# Designing a minibinder against a putative quinol monooxygenase

An arginine near the end of an alanine-rich helix marks this site on a putative quinol monooxygenase from Massilibacteroides. An acidic loop follows it, and a neighboring helix presents a histidine.

Target sequence: MKQAFLSTLIFAGISLFSSCNQQPAQTPDPTPQVIVEKTVELPGEALRIVAVVTLKSEAHIADFEKAAAAVVAGSRAEEGCVYYELGKSNTPLTYAFIEVWKSQDAINTHNETAHFKTFVEAINGKADLSVCVTNKLH

Starting binder, 75 residues: NNYTEEEQKEIIEAIVERQMRFLFRFGKVYLGDKMSDDEIEKLLLSVKKKYNMPEKEGRRKFIQDFHEEVLKLAQ

Structure prediction before any mutation:
């Protein structure tokens, strides 16, 4: 009964940390709980990645989307992963990963994972991959 | 951050719960046609037992080992 079991733990834990999803205190209380709100939670060393995948053929779509679902799930399980999304472009055969990582060390850890290595191998020779790692400018 | 010991415990529990949720999804991608949800959950829990969840390195090894086990079983 995994879904009910996991859901029960999630709801109990989330209820105890519901302040994490509430609107941030714009002017903190004298003893603020750490509001894990968008404005507080990105570390100063957080890094952003945009990775564009262009498949070489329509024949690769099904296999790519399966491998991508796995790497998205695997990456989202990583403690250093702040955000991880795959979008399908309106440009044919084109997809983009939008990622936020807590630090360079988090990215280095990610690059060593089985789910990342398996994904890279799955697209080898079947896609062009362009990766841009950025720091927030403004 | 100045978290109390109880708050730190609750944060770790939330991290582990999130890890469990997404690792289950990973297992479903590769094993969903071979194993029931219940069987995948049992596999996930069996791997989790091997590692020290309060320790960051334990949580990292848990993720890695489960992913490797799923990929091995998917063959």
């Amino acid at each position: 009964m995994k879904q009910a079991f996991l859901s029960t733990l999630i709801f109990a834990g989330i209820s105890l940390f519901s302040s994490c999803n509430q609107q941030p205190a714009q002017t903190p209380d004298p003893t603020p709980q750490v509001i894990v709100e968008k404005t507080v939670e990105l570390p100063g060393e957080a890094l952003r990645i945009v990775a564009v995948v262009t498949l070489k053929s329509e024949a690769h779509i099904a296999d790519f989307e399966k491998a991508a679902a796995a790497v998205v799930a695997g990456s989202r399980a990583e403690e250093g992963c702040v955000y991880y999304e795959l979008g399908k472009s309106n440009t044919p055969l084109t997809y983009a990963f939008i990622e936020v990582w807590k630090s360079q060390d988090a990215i280095n850890t990610h690059n060593e994972t089985a789910h990342f290595k398996t994904f890279v191998e799955a697209i080898n020779g079947k896609a062009d991959l362009s990766v841009c790692v950025t720091n927030k400018l403004h | 951050n100045n978290y109390t010991e109880e708050e730190q415990k609750e944060i770790i529990e939330a991290i582990v719960e999130r890890q469990m949720r997404f690792l289950f999804r990973f297992g479903k991608v590769y094993l969903g046609d071979k194993m029931s949800d219940d069987e995948i959950e049992k596999l996930l829990l069996s791997v989790k037992k091997k590692y020290n969840m309060p320790e960051k390195e334990g949580r990292r090894k848990f993720i890695q080992d489960f992913h490797e086990e799923v990929l091995k079983l998917a063959q």

The binder meets the site with its first and third helices. Every structure and effect described here comes from computational prediction rather than measurement.

1. Does Q19M reduce the binder's affinity for the target? No, predicted affinity seems steady. On the binder's first helix, Q19 grazes target A77 and E79, while the nonpolar methionine grazes only A77 in a shifted pose. The starting binder remains the working design.

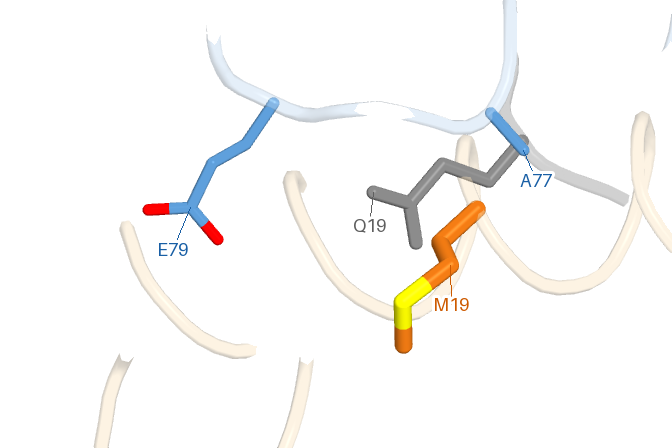
Q19M beside target A77 and E79, with the old side chain gray, the new one orange and target residues blue. These views use one predicted model apiece and draw its polar contacts as dashes; the text follows the consensus of the predictions, so the two can differ.

2. Does M20V render the binder less effective at binding the target? No, it is predicted to be about equally effective. The pose shifts, but neither side chain at this first-helix position keeps contact with the target, which may explain the tolerance. M20 stays.

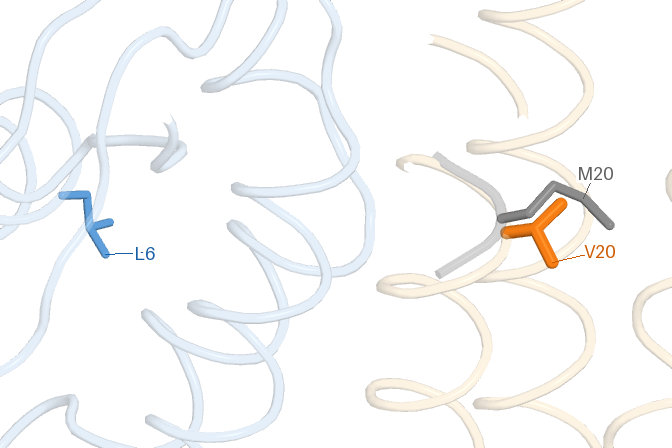
M20V with target L6.

3. Does binding rise after R18L? No, predicted binding falls sharply. From the binder's first helix, R18 hydrogen-bonds to the backbone of target R76, E78 and C81. Leucine's side chain cannot make such bonds, a likely reason the variant has no reliable placement. R18 stays.

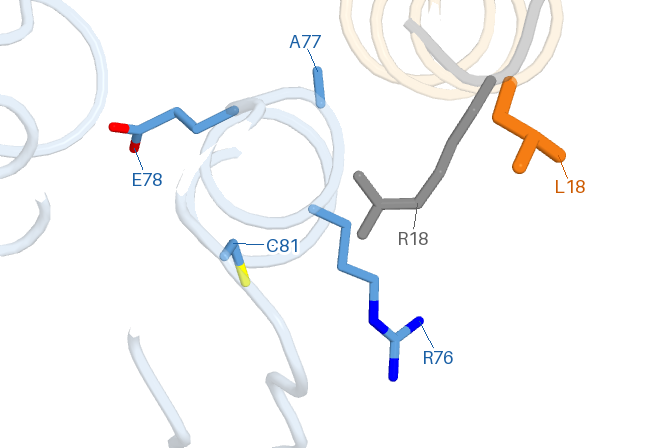
R18L overlaid on the earlier pose, with target R76, A77, E78 and C81.

4. Does L23R improve or worsen binding? It greatly worsens predicted binding. Binder L23, on the first helix, rests against target A77, and with arginine no convincing pose emerges. A long, charged side chain probably suits that small nonpolar surface poorly, and L23 is retained.

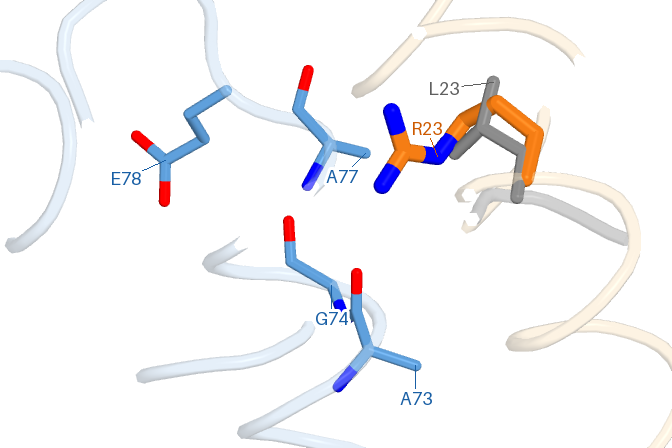
L23R overlaid on the earlier pose, with target A73, G74, A77 and E78.

5. Does F22N + E41Y reduce affinity? No, predicted affinity seems to increase. On the binder's first helix, F22 lies against target R76 and A77; the smaller, polar asparagine keeps both and adds A73 as the pose shifts. On its second helix, E41 brushes target F5, whereas tyrosine rests on target P28. Neither change is tested alone, so the credit cannot be divided. Both enter the working design.

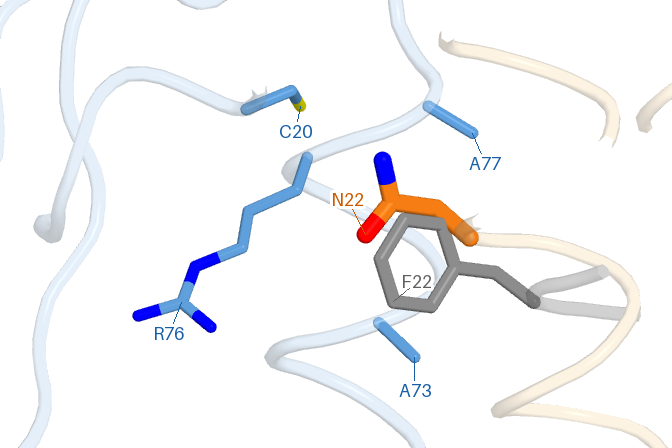
F22N with target C20, A73, R76 and A77.

6. Does R18M make the binder less effective? No, its modelled binding is about the same. Binder R18, here hydrogen-bonded only to the backbone of target R76, gives way to a methionine lying against target A77. The pose shifts and binder R59 gains contact with target E79, perhaps compensating. The change is not kept.

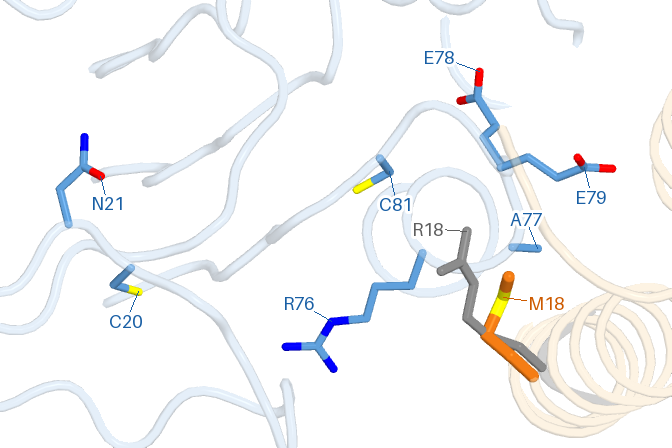
R18M with target R76, A77, E78, E79 and C81.

7. Does binding rise after N22G + R25D? No, it is predicted to fall. Binder N22 sits against target A73, R76 and A77, while glycine only skims the two alanines in a shifted pose. Nearby on the first helix, aspartate removes a positive charge close to target R76 but merely brushes A73. Lost packing or glycine's weak helix preference may outweigh any relief of repulsion. Both changes are dropped.

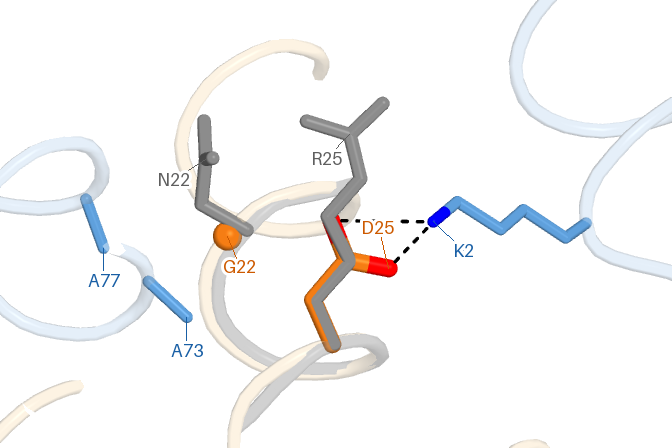
N22G + R25D with target K2, A73 and A77, the old binder overlaid on the new pose.

8. Does R18L + Q19F improve or worsen binding? It worsens predicted binding severely, leaving no dependable pose. Leucine cannot reproduce binder R18's hydrogen bond to the backbone of target R76, and phenylalanine adds bulk where binder Q19 grazes target A77. R18L is damaging alone in variant 3, so Q19F need not be at fault. Neither is kept.

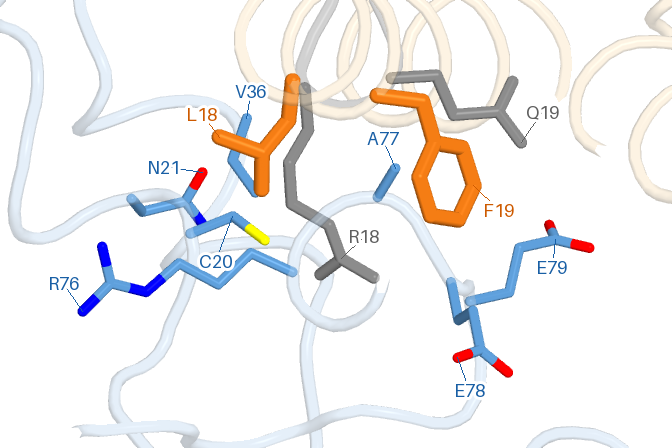
R18L + Q19F overlaid on the earlier pose, with target R76, A77, E78 and E79.

9. Does Q19M reduce affinity now that F22N + E41Y is present? No, predicted affinity seems to increase greatly. The pose shifts, but both side chains only graze target A77, so the contacts do not explain the gain. The contrast with variant 1 shows that a change's effect can depend on the rest of the binder. M19 joins the working design.

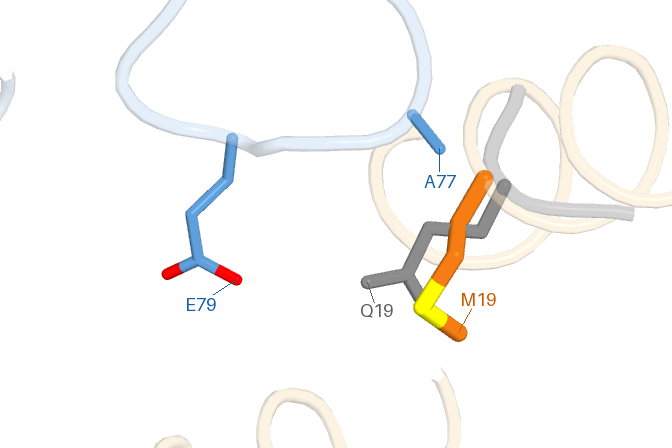
Q19M with target A77 and E79.

10. Does Y30F render the binder less effective? Yes, it is predicted to be far less effective. On the binder's first helix, Y30 lies against target K66 and A70, and removing just its hydroxyl leaves the pose uncertain. That group appears to matter, though no hydrogen bond to the target explains why. Y30 stays.

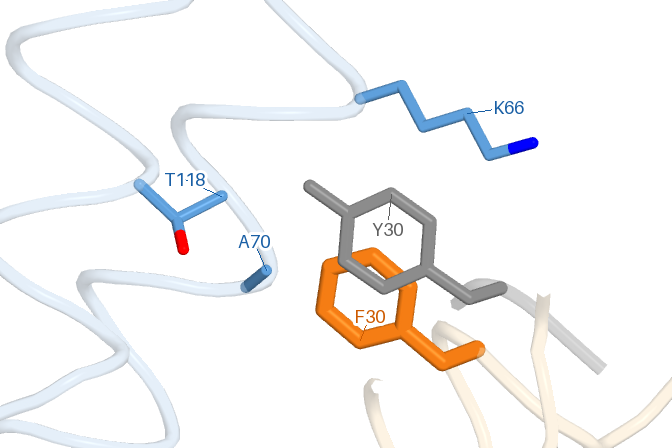
Y30F with target K66, A70 and T118.

11. Does binding rise after I63W? No, computed binding falls steeply. On the binder's third helix, I63 rests on target A77; tryptophan instead meets target E78, T109, T113 and H115. Binder Y30 loses target K66, and binder H67 moves its hydrogen bond from target T118 to H115. The large ring probably forces a poorer overall fit, and I63 is retained.

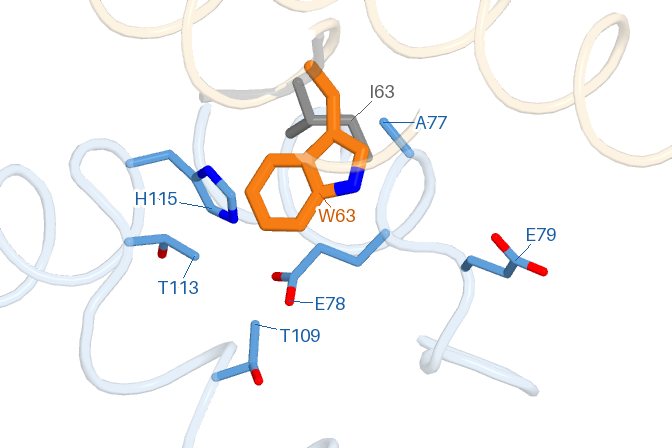
I63W with target A77, E78, T109, T113 and H115, the old binder overlaid on the new pose.

12. Does N22D + K56Y improve or worsen binding? It makes predicted binding much worse, with no trustworthy pose. Binder N22 touches target R76 and A77 and hydrogen-bonds to the R76 backbone, while binder K56, on the third helix, contacts target E79. Aspartate lacks asparagine's hydrogen-bond donor, and both changes make the binder more negative near an acidic loop. Either could be responsible, and both are discarded.

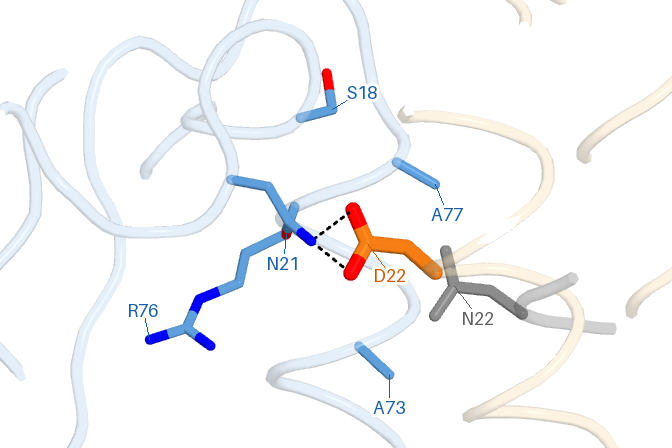
N22D with target A73, R76 and A77.

13. Does Q64M reduce affinity? Yes, predicted affinity seems to decrease greatly. On the binder's third helix, Q64 lightly touches target T113 and A114, whereas methionine finds no lasting contact. As the pose shifts, binder F26 reaches target H115 and binder H67 loses its hydrogen bond to target T118. These small differences do not readily explain so large a loss. Q64 stays.

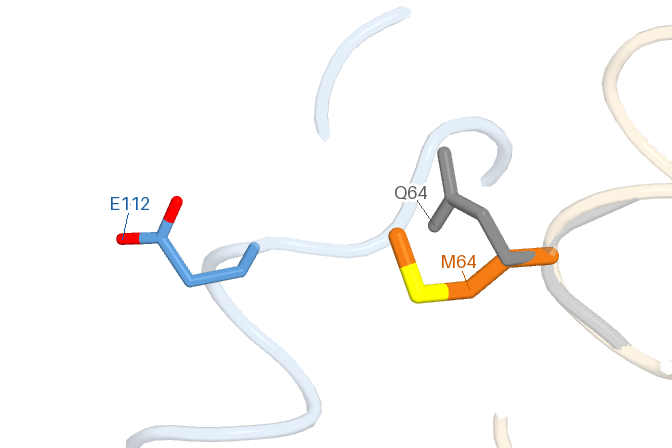
Q64M with target E112, the old binder overlaid on the new pose.

14. Does R18M make the binder less effective with M19 in place? Yes, it is predicted to be far less effective, and cannot be placed reliably. Binder R18 now hydrogen-bonds to the backbone of target R76 and C81, which methionine's side chain cannot do. This working design seems to depend more on those bonds than the one in variant 6, and it keeps R18.

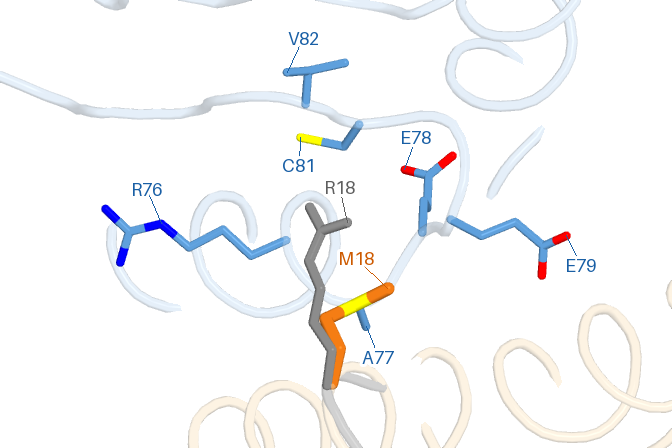
R18M overlaid on the earlier pose, with target R76, E78 and C81.

15. Does binding rise after I15H + I63Y? No, expected binding drops sharply. At binder position 15, on the first helix, histidine keeps isoleucine's contact with target E79. Tyrosine at 63 trades target A77 for E78, and binder H67 again switches its hydrogen bond from target T118 to H115. The resemblance to I63W suggests trouble with a large ring, though I15H may contribute. Neither change is kept.

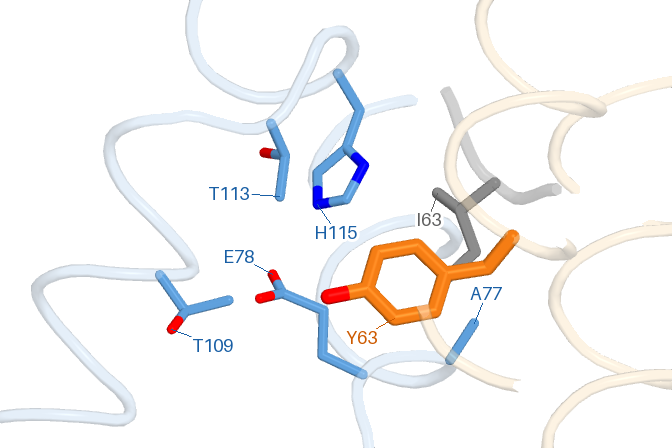
I63Y with target A77, E78, T109, T113 and H115.

16. Does H67E improve or worsen binding? It improves predicted binding. On the binder's third helix, H67 contacts target A114, H115 and T118, hydrogen-bonding to T118. Glutamate instead settles against H115 and hydrogen-bonds to both its backbone and side chain, plausibly because a carboxylate can accept bonds from both. In the shifted pose, binder R18 also bonds to the backbone of target E78, and binder F26 meets target H115. E67 joins the working design.

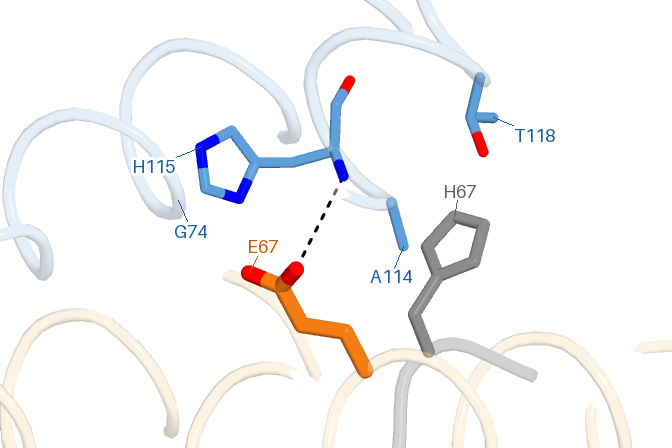
H67E with target G74, A114, H115 and T118.

The best design overall carries Q19M + F22N + E41Y + H67E. It is predicted to bind far better than the starting binder, with a confidently modelled interface.

Final sequence: NNYTEEEQKEIIEAIVERMMRNLFRFGKVYLGDKMSDDEIYKLLLSVKKKYNMPEKEGRRKFIQDFEEEVLKLAQ

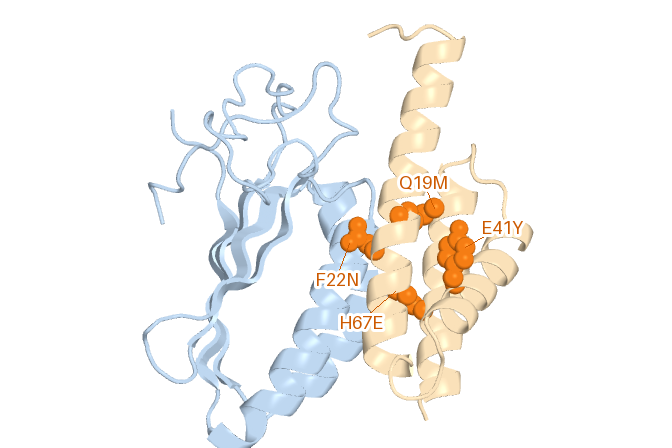
The final complex, with the target pale blue, the binder pale orange and side chains that differ from the start as orange spheres.

The predictions favor a binder that covers the target's alanine-rich helix and makes hydrogen bonds beside it. Binder L23 and I63 supply aliphatic side chains for target A77, while binder F26, V29 and Y30 cover the patch around target A70, with tyrosine preferred over phenylalanine at 30. Arginine at binder position 18 bonds to the backbone of target R76, E78 and C81, and glutamate at 67 engages target H115. Target E79 receives packing from binder I15 and a salt bridge from binder R59. In the binder, N22 and Y41 are favored as a pair, M19 once that pair is present, and glutamine over methionine at 64.

The predictions argue against arginine at binder position 23, large aromatic rings at 63, and the pairs N22G + R25D and N22D + K56Y. They also disfavor nonpolar replacements for binder R18, which are at best neutral and otherwise very costly.